The target was a LysM domain-containing protein from Bacillota, possibly a single domain of it.

Target sequence: MHYTVKVGDTLPSICQRFRVEVDDVLRINPSIRTVHHRLVVGQVIRLPATVVVDCPVPEPVLERIIPTAAGVTVRIVSLTRRRIPERVLICRVRGTRVISCIVVIRFTCALGWQTIFRRDDIGLPLQFMDTCCLLGDDREQVIIGGMSVTRNNPGLCFMVLGWHNDQVVELVNHLHTPIPQGTVRVEGSRLVVGSSTGQTSYVWNGSSMVESR

Starting minibinder sequence: MSLMPNPDGAQAVRVINFIRALIEADPGMSAEDIIDRSIAEFGLPDTPEMRESLRDWVDAIRADEQ

Folding the sequences together gives this model.
Amino acid sequence: MHYTVKVGDTLPSICQRFRVEVDDVLRINPSIRTVHHRLVVGQVIRLPATVVVDCPVPEPVLERIIPTAAGVTVRIVSLTRRRIPERVLICRVRGTRVISCIVVIRFTCALGWQTIFRRDDIGLPLQFMDTCCLLGDDREQVIIGGMSVTRNNPGLCFMVLGWHNDQVVELVNHLHTPIPQGTVRVEGSRLVVGSSTGQTSYVWNGSSMVESR
Amino acid sequence: MSLMPNPDGAQAVRVINFIRALIEADPGMSAEDIIDRSIAEFGLPDTPEMRESLRDWVDAIRADEQ
């Protein structure tokens, strides 16, 4: 897409209006060197093509990213404030053992879809994946989990993924410690975890999820 | 696709225990029969999402028994 600069335009204002990343615009316009570059009225700049936010990830991309999958469930999650939201993938690994995988991918014009997080060692079926807002801003997080079925300790196993310090982080990880009769939900910005013995709430303090009363 | 939002943990454990009991009583019972009986026993919604979740539990319980 081509855009002609108008009076009052700046690169940040154009990127905000068209919902494009500044870094992507810089990459496809080599004559623009920095975000602060003074634009000339009538200058033509290339904008990244508008990618449909709900466009499915192409099957060849999925085969490249998780070639061992027996099937893939995909959720659109705005982990960052990028125009093209991340995709969170869950799948079963092909084979006779119950092994699940979580992958997060993002799109850039330079690299296409690329993996930015992977767990492929999860020994239970993943049965739910819900988006939430725990960080007090426009970014989403994702809650992923399922029930452990071990003979004497069935319970809820789950993890919460978010974006922090320029990477995908496990904000909460209860994948290896089943919660007896466990539940997980979001109330406002609080993560509420129930068990057979009561409830525990967690809130974001700016650097981690911490227990709150 | 929404798999199973906000599970009821107490009910989930009852269903898992029921499936385990069926598998122990008849190790050759098909997953389809176990799923049908589970839906009927607990009055669960008969949806593709529910059936997939129940099949996941059948598979996981059988793998745990090996």

All structures and outcomes here were predicted by a model, and none was measured in an experiment.

The first trial made the binder swaps Asp33Glu/Ser53Asn. Asp33, in helix 2, had no lasting contact with the target, while Ser53, in helix 3, hydrogen-bonded through its backbone to target Gln127. Predicted binding was stronger, and this design became the parent, the running best on which the next swaps were made. Glu33 stayed clear of the target. Asn53 kept the backbone bond, lay against Gln127 and also hydrogen-bonded to it through its amide side chain. Position 53 was thus the more visible change, but with both swaps made together, neither could be given the credit.

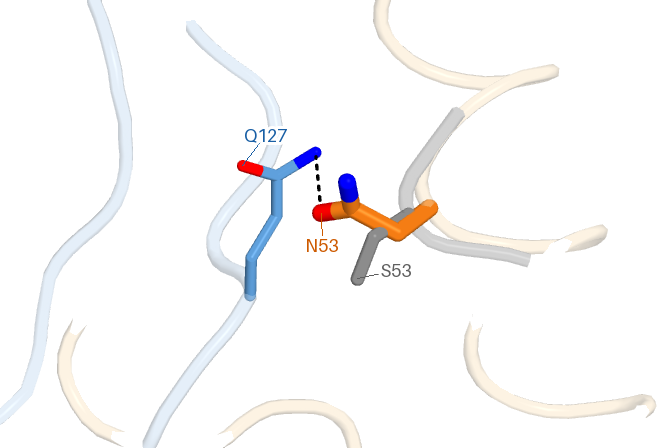
Ser53Asn beside target Gln127, with the old side chain in gray, the new one in orange and the target's residues in blue. Throughout, dashed lines are the polar contacts of just the one model drawn; only those that persist from model to model count as bonds in the text.

Trial 2 tested Leu3Val/Asn53Arg. Leu3, in the binder's N-terminal loop, rested against target Gln127, the same residue that Asn53 hydrogen-bonded to. The pair was predicted to be tolerated, with no gain, so the parent stayed. The shorter Val3 no longer held on to the target. Arg53 kept the backbone bond and the packing against Gln127 but lacked the side-chain hydrogen bond, which suggested that this bond was not essential.

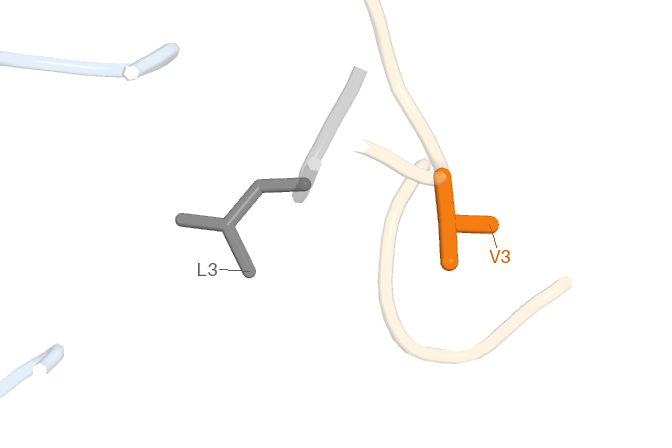
Leu3Val, with the old binder overlaid on the new pose and no target residue near enough to be drawn.

Trial 3 was Asp56Trp, in helix 3, where the aspartate formed a salt bridge with target Arg92 and touched target Pro125. The variant was predicted to bind worse and was dropped. Trp56 lay against Arg92, Pro125 and Leu126 of the target, but a neutral indole cannot form a salt bridge. The wider packing apparently did not repay the loss of a negative charge beside the arginine.

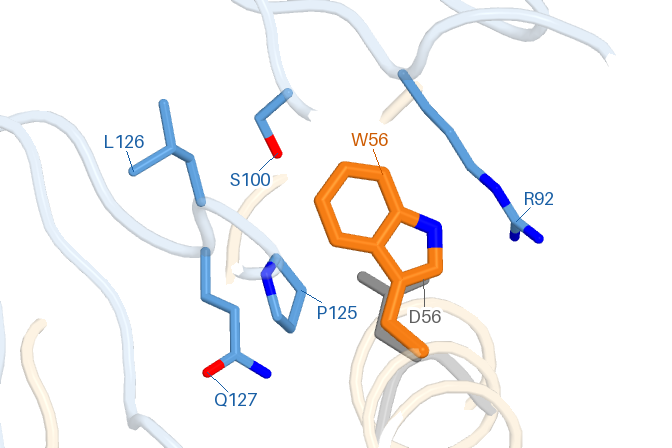
Asp56Trp among target Arg92, Pro125, Leu126 and Gln127.

Trial 4 changed helix 3 with Ala60Asp/Ala63Trp. Ala60 sat against target Pro125, and Ala63 made no consistent contact. The combination was predicted to be damaging and was not kept. Asp60 still touched Pro125 and formed a salt bridge with target Arg97, which Trp63 also leaned on, but the backbone bond from binder Asn53 to target Gln127 was lost. Placing a charge against the nonpolar proline ring may have been costly, or the bulky tryptophan may have fitted poorly; the trial could not separate the two.

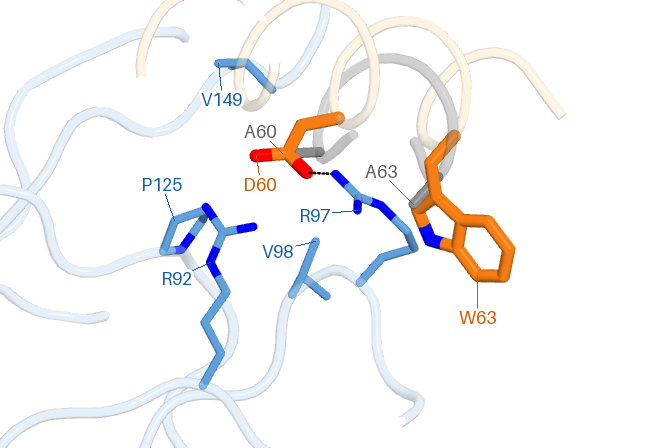
Ala60Asp/Ala63Trp near target Arg97, Val98 and Pro125.

Trial 5 introduced Asn6Lys in the N-terminal loop. Asn6 touched target Phe128 and Val184 and hydrogen-bonded to the backbone of Val184. The swap was predicted to be advantageous, and the design became the new parent. Lys6 still lay along Phe128 and Val184, and it exchanged the hydrogen bond for a salt bridge with target Asp130. Elsewhere in the binder, Pro7 gained contact with target Leu156 and Asn53 lost its backbone bond to target Gln127. Lysine probably suited this site because its hydrocarbon stem could cover the nonpolar residues while its charged tip reached the aspartate.

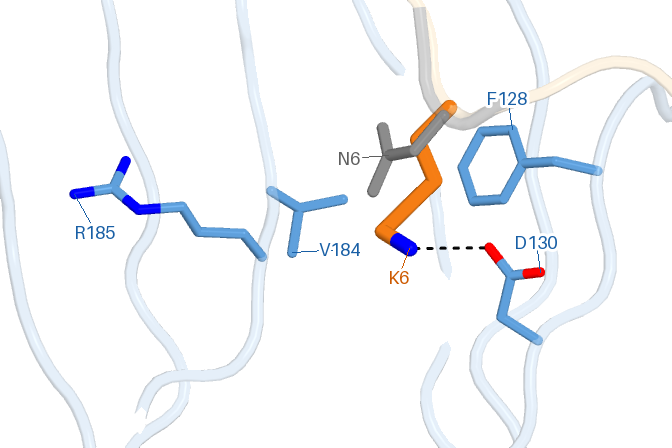
Asn6Lys with target Phe128, Asp130, Val184 and Arg185.

Trial 6 applied Ala63Ile/Glu65Asp near the end of helix 3. Ala63 was not engaged with the target, whereas Glu65 formed a salt bridge with target Arg151. Predicted binding was about unchanged, and the parent was retained. Ile63 reached target Arg97 and Val98, and Asp65 preserved the salt bridge. Meanwhile binder Met1 left target Ile90, and binder Asp59 lost its salt bridge with target Arg92. The gains and losses may have cancelled, or all may have been minor.

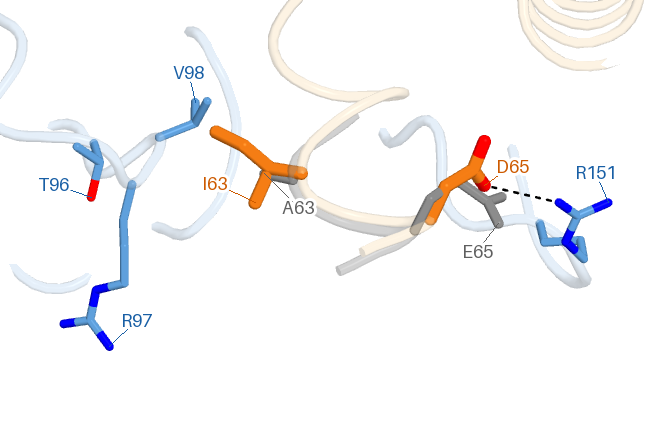
Ala63Ile/Glu65Asp with target Arg97, Val98 and Arg151.

Trial 7 was Ile16Val, in helix 1, where the isoleucine nestled against target Met147 and Val149. Predicted binding was much weaker, and the swap was discarded. Val16 touched the same residues, and binder Asp64 picked up target Thr150. However, binder Pro7 lost target Met147 and Leu156, and the backbone bond between binder Gly9 and target Gly182 disappeared. Valine is only a methylene group smaller, but isoleucine's full volume may have been needed to seat helix 1 and the preceding loop on this hydrophobic patch.

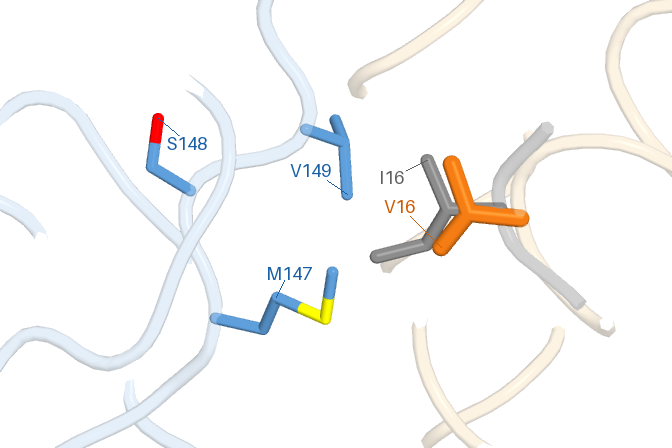
Ile16Val against target Met147, Ser148 and Val149.

Trial 8 took Glu65Asp alone, shortening the binder side chain that paired with target Arg151. It was predicted to be neutral, so the parent stood. Asp65 made the same salt bridge, and a flexible arginine could presumably meet a carboxylate at either length.

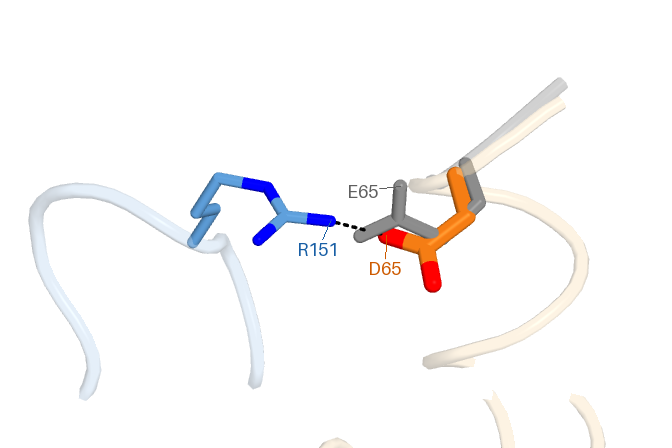
Glu65Asp beside target Arg151.

Trial 9 made the swap Ala10Asp near the start of helix 1, where the alanine's methyl group touched target Gln181. This design was predicted to bind far worse and was set aside. Asp10 hydrogen-bonded to Gln181, and binder Asp59 settled against target Arg92. Yet binder Pro7 lost target Leu156, and the backbone bond from binder Gly9 to target Gly182 broke, as it had with Ile16Val. The larger, charged side chain probably kept the start of the helix from approaching the target closely, a cost the new hydrogen bond did not cover.

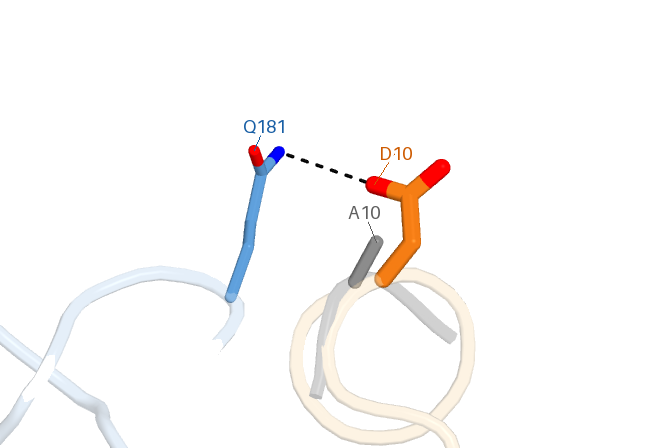
Ala10Asp beside target Gln181.

Trial 10 combined Met1Gly/Asp64Tyr, at opposite ends of the binder. Met1 hydrogen-bonded through its backbone to target Thr73 and lay across target Ile90, Cys91 and Arg92. Asp64, in helix 3, hydrogen-bonded to the backbone of target Arg151. Predicted binding was weaker, and the parent remained. Neither Gly1 nor Tyr64 kept a stable hold on the target. Binder Asp59 also lost its salt bridge with target Arg92, though binder Asn53 regained its backbone bond to target Gln127. Releasing both ends at once may have caused the decline, which could not be assigned to either swap.

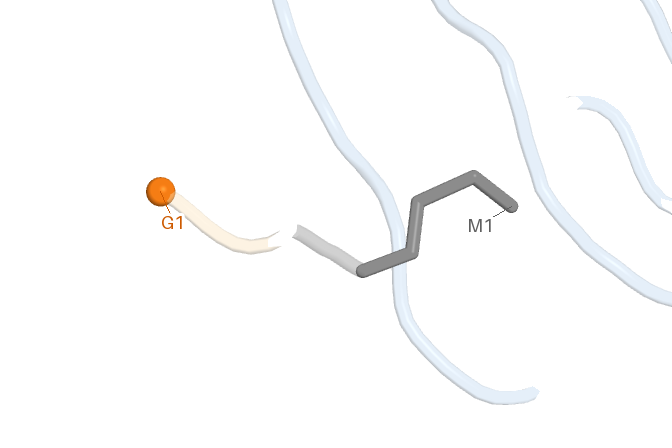
Met1Gly, with the old binder superimposed on the new pose and no target residue close enough to show.

Trial 11 tested Pro7Tyr in the N-terminal loop. Pro7 fitted against a nonpolar cluster of target Phe128, Met147 and Leu156. The swap was predicted to be severely damaging and was not carried forward. Tyr7 only grazed target Thr183, and the binder moved on the target. Binder Asn53 recovered its backbone bond to target Gln127, but binder Met1 lost target Thr73 and Ile90, and binder Leu3 also left Thr73. Tyrosine was probably too large for the site, and removing proline's rigid ring may also have changed the path of the loop.

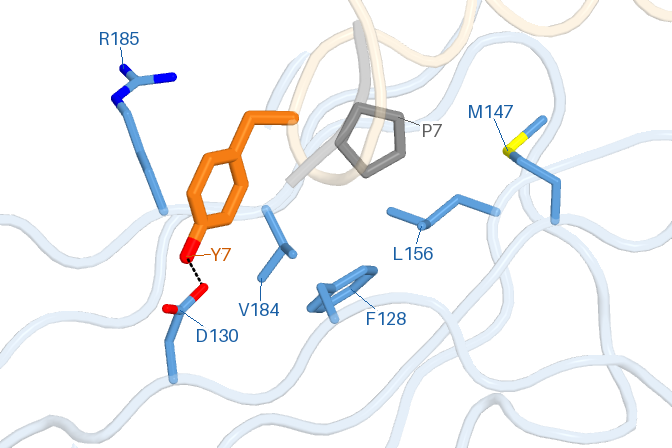
Pro7Tyr with target Phe128, Met147, Leu156 and Val184.

Trial 12 was Ser2Ala, at a loop position with no regular target contact. The variant was predicted to bind about as well as the parent, which was kept. Ala2 made no contact either, so the hydroxyl seemed unimportant. The salt bridge from binder Asp59 to target Arg92 dropped out without evident cost.

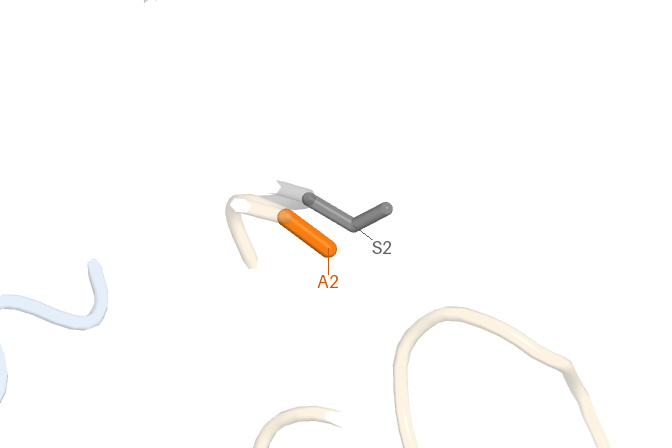
Ser2Ala, with no target residue near enough to be drawn.

Trial 13 tried Ala63Ile by itself, replacing a helix 3 alanine that did not reach the target. Predicted binding was essentially the same, and the parent did not change. Ile63 touched target Arg97, but a hydrophobic contact with a flexible, charged side chain at the edge of the interface was probably worth little.

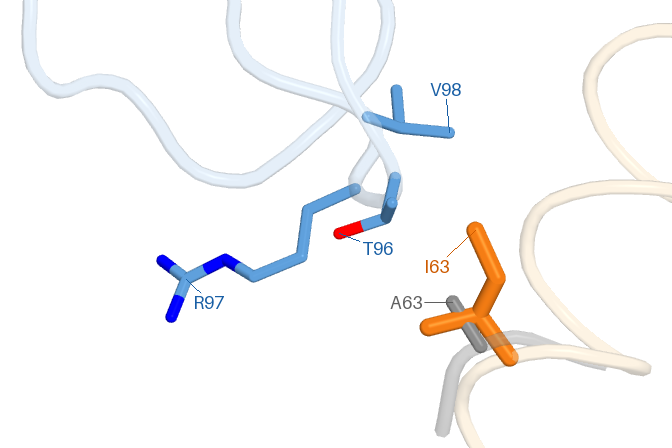
Ala63Ile near target Thr96, Arg97 and Val98.

Trial 14 isolated Met1Gly, removing the side chain that covered target Ile90, Cys91 and Arg92. The swap was predicted to be tolerated, though it did not displace the parent. This time Gly1 kept the backbone bond to target Thr73, and binder Asn53 regained its own to target Gln127. Methionine's packing appeared dispensable while the chain end stayed attached through its backbone.

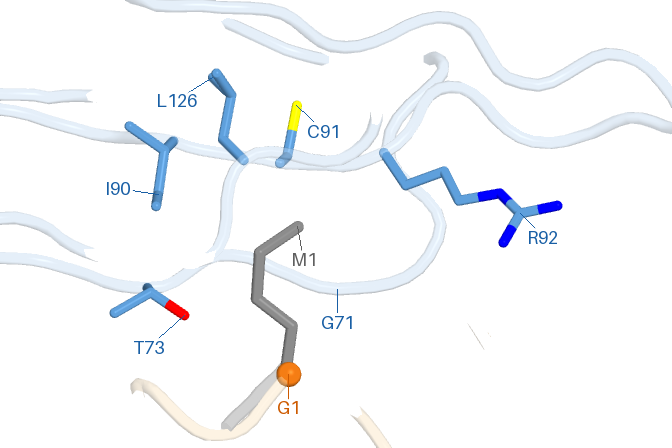
Met1Gly with target Thr73, Ile90, Cys91 and Arg92.

Trial 15 isolated Asp64Tyr, replacing the aspartate that bonded to the backbone of target Arg151. Predicted binding was on a par with that of the parent, which stayed. Tyr64 hydrogen-bonded to the backbone of target Gly123 and rested on target Val149. Along helix 3, Asn53 regained its backbone bond to target Gln127, Asp56 formed a salt bridge with target Arg97, and Asp59 traded its bridge with target Arg92 for contact with Arg97. These contacts apparently made up for those lost. Met1Gly and Asp64Tyr were therefore each predicted to be harmless alone but damaging together, perhaps because in the pair neither residue kept a foothold.

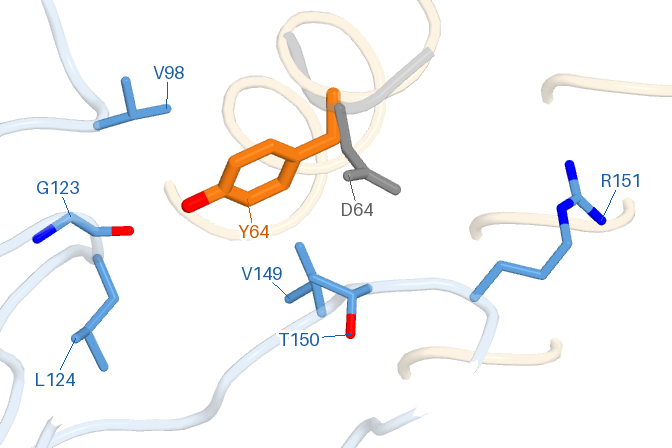
Asp64Tyr near target Gly123, Val149 and Arg151.

Trial 16 made the swap Arg20His in helix 1. Arg20 hydrogen-bonded to the backbone of target Val149 and lay against target Arg151, bringing like charges together. The change was predicted to be neutral and was not adopted. His20 kept the hydrogen bond and the packing without the charge repulsion. Any relief may have been offset in helix 3, where Asp59 lost its salt bridge with target Arg92 and Asp64 lost its bond to the Arg151 backbone.

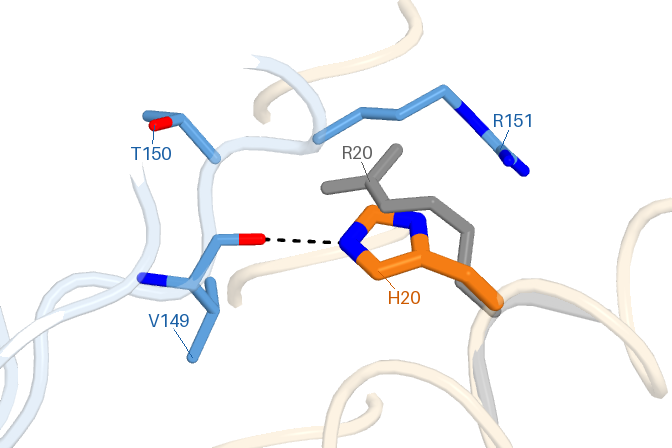
Arg20His with target Val149, Thr150 and Arg151.

Trial 17 was Asp8Ile, in the loop just before helix 1, where the aspartate only brushed target Gly182 and Thr183. The design was predicted to bind much worse and was rejected. Ile8 had no persistent target contact. As with Pro7Tyr, binder Met1 lost target Thr73 and Ile90 and binder Leu3 lost Thr73, while binder Asn53 regained its backbone bond to target Gln127. The contacts of Asp8 itself did not explain so large an effect. Aspartate often caps the start of a helix, so it may have shaped the loop in a way that isoleucine could not.

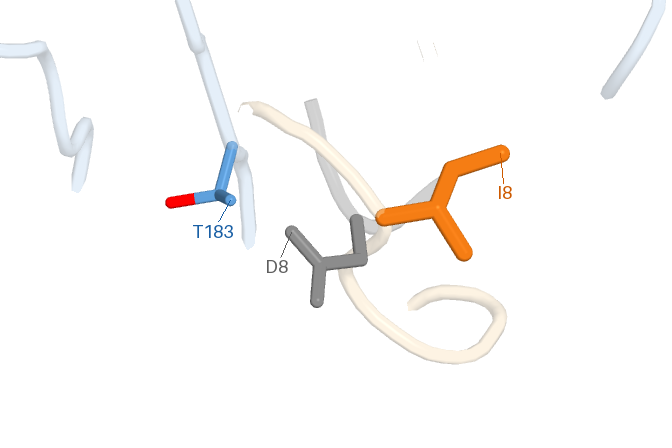
Asp8Ile beside target Thr183.

The best design overall was the parent from trial 5, carrying Asn6Lys/Asp33Glu/Ser53Asn. It was predicted to bind far better than the starting design, and its interface was modelled with confidence.

Final sequence: MSLMPKPDGAQAVRVINFIRALIEADPGMSAEEIIDRSIAEFGLPDTPEMRENLRDWVDAIRADEQ

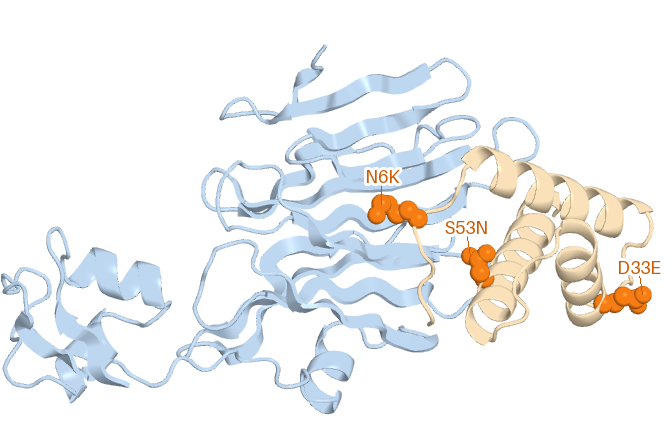
The whole final complex, with the target in pale blue, the binder in pale orange and the side chains that differ from the start as orange spheres.

The predictions favored, above all, a close fit of the binder's N-terminal loop and the start of helix 1. That meant a long, positive side chain at position 6 for target Asp130, a compact proline at 7 for target Phe128, Met147 and Leu156, and aspartate at 8. It also meant a small alanine at 10 against target Gln181 and a full-sized isoleucine at 16 against target Met147 and Val149. The backbone bonds from binder Met4 to target Gln127 and from binder Gly9 to target Gly182 belonged to the same arrangement.

In helix 3, the predictions favored an acid at 56 for target Arg92. The best design also placed Asn53 by target Gln127, Ala60 against target Pro125 and an acid at 65 by target Arg151, where either length served. Binder Trp57 and Ile61 on the hydrophobic patch, and binder Glu24 by Arg151, were part of the modelled interface but were never varied. Positions 1, 2, 20, 63 and 64 each accepted the single swap tried there.

The predictions argued against bulk at 7, charge at 10, a smaller side chain at 16, a hydrophobic replacement for the aspartate at 8 or 56, and the pairs Ala60Asp/Ala63Trp and Met1Gly/Asp64Tyr. A new contact was generally not worth having if it unsettled the loop and helix 1.